# Antibody side chains against a stress-response A/B barrel protein

This site on a stress-response A/B barrel domain-containing protein from the leotiomyceta fungi posed a mixed chemical problem. Valines and phenylalanines lay among lysines, aspartates and exposed backbone, so a binder had to cover nonpolar surface while accommodating the polar groups around it.

Target sequence: MTTTGVMHLVLFKLKDSLTEEQVKEFCDDMLALKSLCVHHETREPYIINSSGGRDNSPEGAQGGFTHGFVVEFSNEEQRDYYVFKDPAHQAFVKKNSPRFDDVRVLDYTKSVY

Starting antibody Fv: VH: EVQLVESGAEVKKPGSSVKVSCKASGGTFRDYLMSWVRQAPGQGLEWMGRIVVRHEIARYAQKFQGRVTITADESTSTAYMELSSLRSEDTAVYYCARDKMHKLYKITAYWGQGTTVTVSS VL: QSALTQPASVSGSLGQSVTISCTGTSSDVEDLDLVSWYQQHPGKAPNLMIYDDKRNPGVSNRFSGSKSGNTASLTISGLQAEDEADYYCSSNEDMFISVFGGGTKLTVL

Here is the predicted structure of the unmutated complex.
Amino acid sequence: MTTTGVMHLVLFKLKDSLTEEQVKEFCDDMLALKSLCVHHETREPYIINSSGGRDNSPEGAQGGFTHGFVVEFSNEEQRDYYVFKDPAHQAFVKKNSPRFDDVRVLDYTKSVY
Amino acid sequence: EVQLVESGAEVKKPGSSVKVSCKASGGTFRDYLMSWVRQAPGQGLEWMGRIVVRHEIARYAQKFQGRVTITADESTSTAYMELSSLRSEDTAVYYCARDKMHKLYKITAYWGQGTTVTVSS
Amino acid sequence: QSALTQPASVSGSLGQSVTISCTGTSSDVEDLDLVSWYQQHPGKAPNLMIYDDKRNPGVSNRFSGSKSGNTASLTISGLQAEDEADYYCSSNEDMFISVFGGGTKLTVL
């Protein structure tokens, strides 16, 4: 109840044809959003934390997705700004959309079941 | 199989408002993104706005900002577009559409049959 | 802010191929975002044909889409009489704002 943090989970299916350098560039671009995304009103970074990596699940339930990322926000308003308005996020999608075949997103507010 | 059924034709006077409805079936409505697109007689398609039903967040084309309101009612699986301060140039067919996602981009995939709105004195 | 420019009309003979272009004209954009293509017959709602480089399910393989830089193209091969229609391209100005091109009337001779 004292925290309303929002977790933004993103799974990407990167194209099989990408080189290792292209995969690294994609991942570096995604992780750089923590620094590049600033809120237009405060002019400050607002992503609390971000991490991600290549799938290594042994269960075979990854559904063809190759990489997963987690982005943490303080609240829904900052998550909504990221999703709907942030120009760095939009630039990331524009640059990198040719590099993945699919994406899956699931968001939750911490401790809301 | 997505189906979108729009409300019937309307005749309106200048200065009034119109509210067009779009009832959806064939999926989970709260997961939809819905667009409204109009087409004046003999003219091209003009995108008006989009709503994310789950969060009831709408974005509008700049031309319509301030005159258009797009809403959704999950209990009836119905989206609405209301256009105010009508003028004769607002005479058009108004389409609702369900968008689909491809690589985070929104693509207008499934279209209603269109609602004719005529604005005349 | 982005605008999409299409030729007002194109024509082709039965059995031939035609290409319809869609060019971005925004001063801020060198490359066009993901483009979709719609077919509209008179009195009917538009129908999604192509998104990105994919055909919408049920669309004939005579239709294909491509993009290079700031120009997208719809190619229709083996023209048939029913291909005579208006064709629109569409793109996103941002992830949530869409825009349509002005439309192209295809006449099959």

All structures and binding outcomes here were predicted from modelled interfaces, not measured. Numbering runs sequentially along each chain, without an antibody scheme. Each mutant was compared with its parent, the best design up to that point.

## CDR-L3 and the target's helices

Light-chain Met95→Gln replaced a methionine that lay against target His89, Gln90 and Val93. Predicted binding versus the parent was equivalent, and the swap was not kept. Glutamine retained only the Val93 contact, suggesting that the other two contributed little.

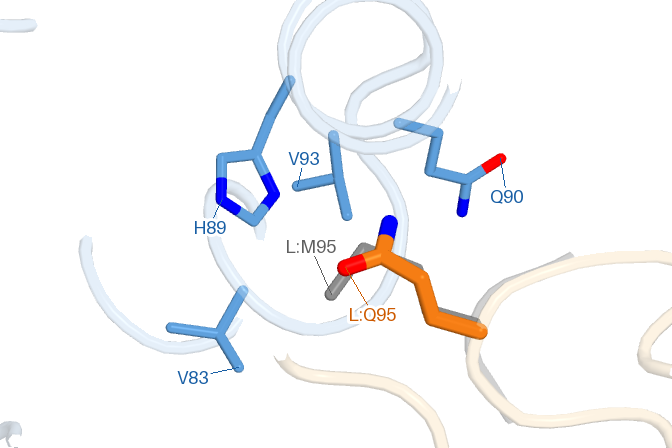
Light-chain Met95→Gln beside target Val83, His89, Gln90 and Val93, with the old side chain gray, the new one orange and target residues blue. In every panel, a dashed line is a polar contact in that particular model; the text counts only contacts that most of the models share.

Light-chain Phe96→Trp enlarged a ring that rested on target Val83 and Phe84. Its computed effect on binding was strongly favorable, and this mutant became the parent. Tryptophan kept both contacts and added a hydrogen bond to the Val83 backbone. The indole probably suited this spot because it combines a broad nonpolar face with an NH donor that phenylalanine lacks.

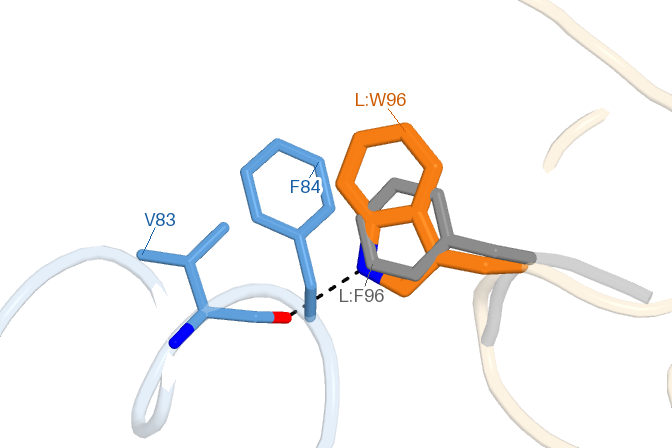
Light-chain Phe96→Trp with target Val83 and Phe84.

## Charged side chains in CDR-H3 and CDR-L1

Heavy-chain Lys103→Tyr replaced a lysine that touched target Phe100 and hydrogen-bonded to the backbone of Ser97 and Phe100. Checked in silico, it looked like a major downgrade, so lysine stayed. Tyrosine lay along target Phe100, Asp101 and Asp102 and bonded to the Asp101 backbone instead. Heavy-chain Tyr105 traded its contact with target Val93 for a hydrogen bond to Ser97, while heavy-chain Ile57 reached target Asp80. These additions apparently could not replace the lysine's backbone bonds and the original packing.

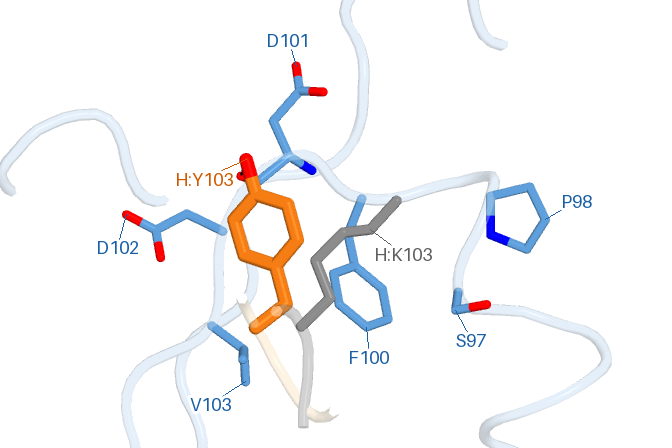
Heavy-chain Lys103→Tyr with target Ser97, Phe100, Asp101 and Asp102.

Light-chain Asp33→Ala removed a carboxylate that sat against target Lys94 in a salt bridge. Introducing it was predicted to raise binding, and it was carried forward. Alanine only grazed Lys94, while light-chain Met95 gained a backbone hydrogen bond to target Gln90. The salt bridge may not have repaid the cost of stripping water from the aspartate, or the smaller residue may have let the loops settle better.

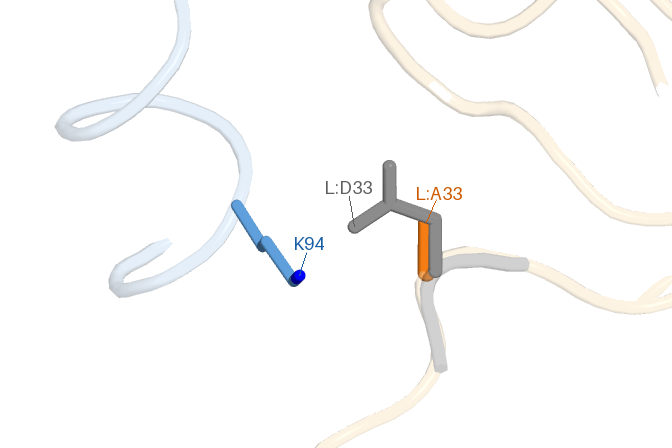
Light-chain Asp33→Ala with target Lys94.

## Nonpolar residues in the heavy-chain loops

Heavy-chain Val52→Ala trimmed a CDR-H2 side chain in contact with target Phe84. Judged against the parent, the mutant's modelled hold was neither firmer nor looser, and valine remained. Alanine still reached Phe84, which may explain the tolerance. Heavy-chain Ile57 picked up target Asp80, and heavy-chain Lys103 lost its bond to the target's Ser97 backbone.

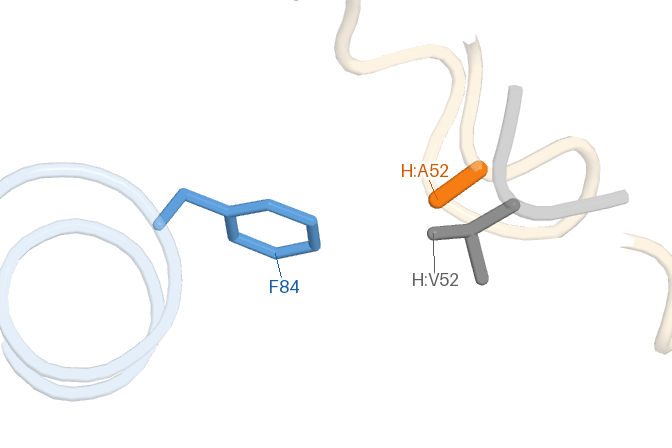
Heavy-chain Val52→Ala with target Phe84.

Heavy-chain Met101→Ser changed a CDR-H3 residue with no persistent target contact. Predicted binding was stronger than the parent's, and the swap was kept. Serine made no lasting contact either, so the contacts did not explain the gain.

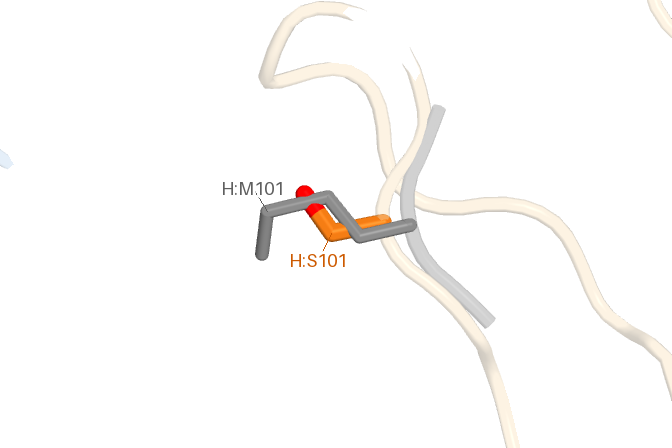
Heavy-chain Met101→Ser, with no target residue near enough to draw.

## The light-chain loops

Light-chain Met95→Leu put a branched side chain where methionine met target His89, Gln90 and Val93. The computed effect on binding was null, and the parent stood. Leucine touched Gln90 and Val93 and made a backbone hydrogen bond to Gln90. All three residues tried here reached Val93, perhaps all that this position required.

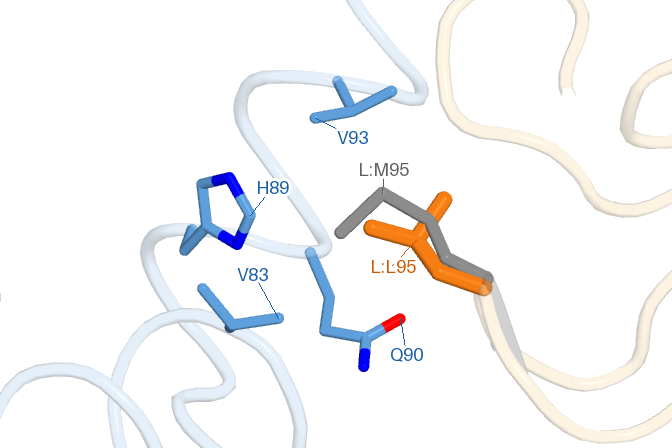
Light-chain Met95→Leu with target Val83, His89, Gln90 and Val93.

Light-chain Asn92→Phe placed a ring at a CDR-L3 position that had no consistent partner on the target. In silico it looked like a wash and was set aside. Phenylalanine found no partner either, so its added surface presumably went unused.

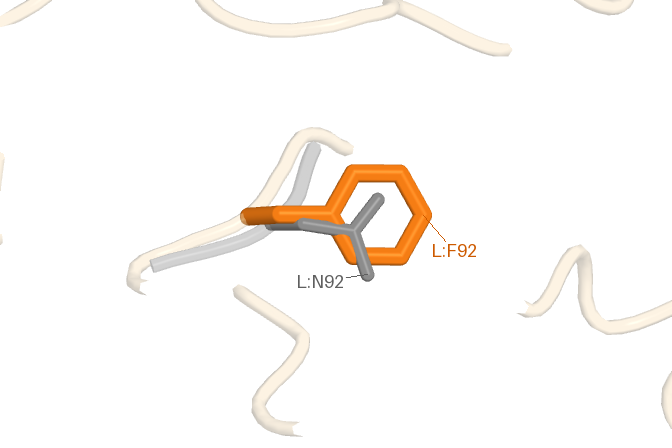
Light-chain Asn92→Phe, with no target residue within drawing range.

Light-chain Glu30→Gln neutralized a CDR-L1 residue that formed a salt bridge with target Lys94. The swap was predicted to leave binding intact and was not adopted. Glutamine had no stable target contact, implying that the ion pair was worth little, as is common where water competes for the charges.

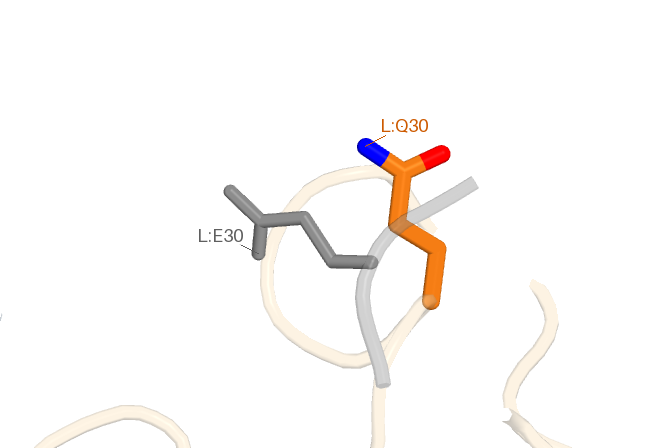
Light-chain Glu30→Gln, with the old binder overlaid on the new pose and no target residue close enough to draw.

Light-chain Asp94→Glu lengthened an acidic CDR-L3 side chain that leaned on target Gln90. The modelled grip was neither tighter nor looser than the parent's, so aspartate stayed. Glutamate only brushed target Phe84 and Gln90, consistent with a peripheral position.

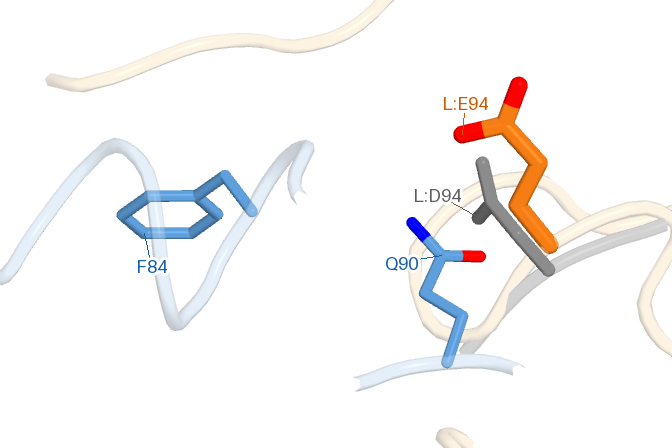
Light-chain Asp94→Glu with target Phe84 and Gln90.

## CDR-H3 and the surrounding loops

Heavy-chain Leu104→Val shortened a side chain nestled against target Val93 and Val103. Predicted binding versus the parent was far weaker, and the swap was dropped. Valine touched target Val93 and Phe100 but no longer Val103. Heavy-chain Lys103 lost its bond to target Ser97 and its packing against Phe100, and light-chain Asp31 lost its backbone bond to target Lys94. Heavy-chain Tyr105 gained contact and a hydrogen bond with target Ser97. The shorter, β-branched residue probably could not span the patch, and its neighbors shifted.

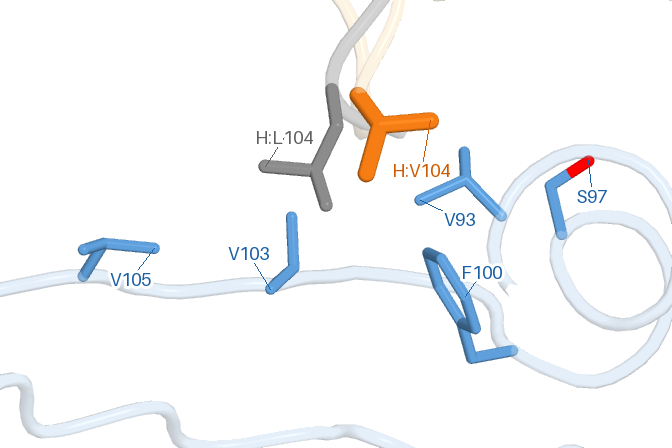
Heavy-chain Leu104→Val with target Val93, Ser97, Phe100, Val103 and Val105.

Heavy-chain Tyr105→Gly removed a ring that covered target Val93. Its computed effect was strongly unfavorable, and tyrosine was retained. Glycine made no lasting contact, and the hydrogen bonds from heavy-chain Lys103 to target Ser97 and from light-chain Asp31 to target Lys94 disappeared. Lost nonpolar burial and a more flexible loop may both have contributed.

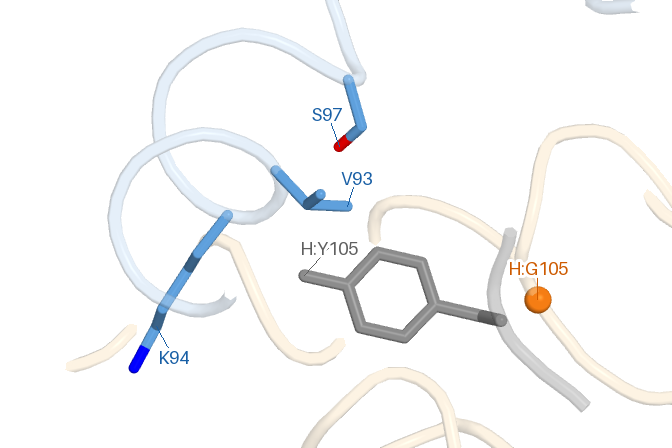
Heavy-chain Tyr105→Gly with target Val93, Lys94 and Ser97.

Heavy-chain Ile57→Pro altered a CDR-H2 residue that touched target Phe84. In the model it looked like an even trade and was not kept. Proline did not engage the target, but heavy-chain His55 gained a hydrogen bond to target Asp80, possibly offsetting the loss.

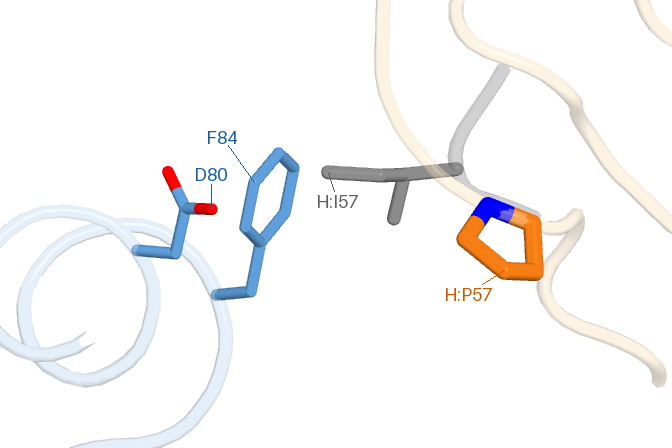
Heavy-chain Ile57→Pro with target Asp80 and Phe84.

Light-chain Asp31→Gln took the charge off a residue whose backbone hydrogen-bonded to target Lys94. Introducing it left predicted binding essentially unchanged, and the parent remained. The bond persisted, probably because a main-chain interaction depends little on the side chain.

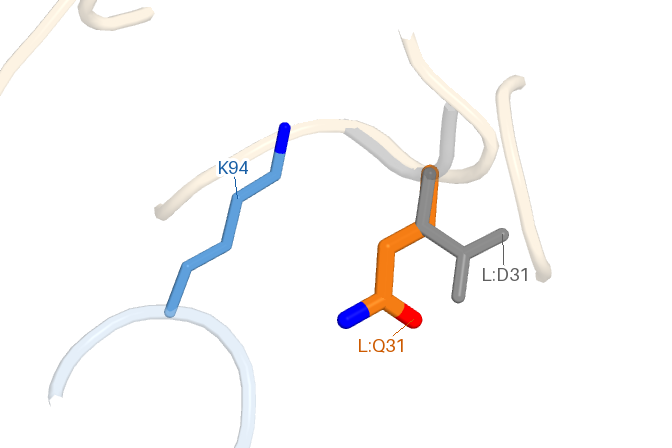
Light-chain Asp31→Gln with target Lys94.

Heavy-chain Leu104→Tyr put an aromatic ring where leucine met target Val93 and Val103. Judged against the parent, its computed hold was neither firmer nor looser, and leucine stayed. Tyrosine kept both contacts and added target Phe12 and Phe100, while heavy-chain Lys103 no longer sat close to the like charge of target Lys15. Taken with the valine mutant, this suggested that reaching target Val103 mattered more than extra bulk.

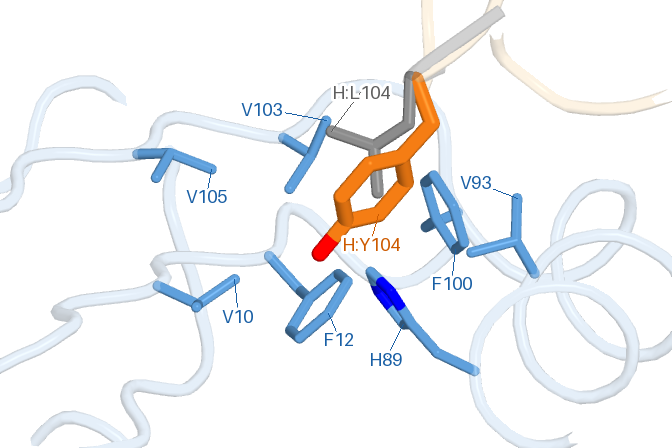
Heavy-chain Leu104→Tyr with target Phe12, Val93, Phe100 and Val103.

## The whole interface

The best design carried light-chain Asp33→Ala/Phe96→Trp and heavy-chain Met101→Ser. It was predicted to bind far better than the start, with a confidently modelled interface.

Final sequence: VH: EVQLVESGAEVKKPGSSVKVSCKASGGTFRDYLMSWVRQAPGQGLEWMGRIVVRHEIARYAQKFQGRVTITADESTSTAYMELSSLRSEDTAVYYCARDKSHKLYKITAYWGQGTTVTVSS VL: QSALTQPASVSGSLGQSVTISCTGTSSDVEDLALVSWYQQHPGKAPNLMIYDDKRNPGVSNRFSGSKSGNTASLTISGLQAEDEADYYCSSNEDMWISVFGGGTKLTVL

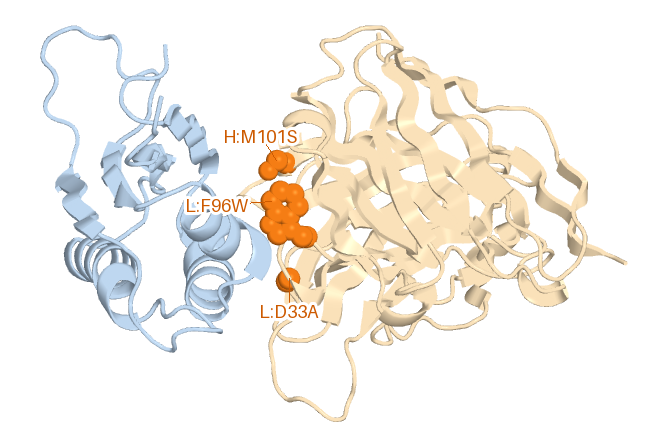
The final complex, with the target pale blue, the binder pale orange and side chains that differ from the start as orange spheres.

The predictions favored an interface carried by two regions. One was light-chain position 96, where tryptophan covered target Val83 and Phe84 and bonded to the backbone. The other was heavy-chain CDR-H3: lysine at 103 for the target backbone at Ser97 and Phe100, leucine or tyrosine at 104 to span target Val93 and Val103, and tyrosine at 105 over target Val93. They disfavored tyrosine at heavy-chain 103, a short branched residue at 104 and loss of the side chain at 105.

Elsewhere, the models preferred small residues at light-chain 33 and heavy-chain 101, and tolerated the other swaps tried. They gave no reason to preserve salt bridges to target Lys94, or to add contacts for their own sake.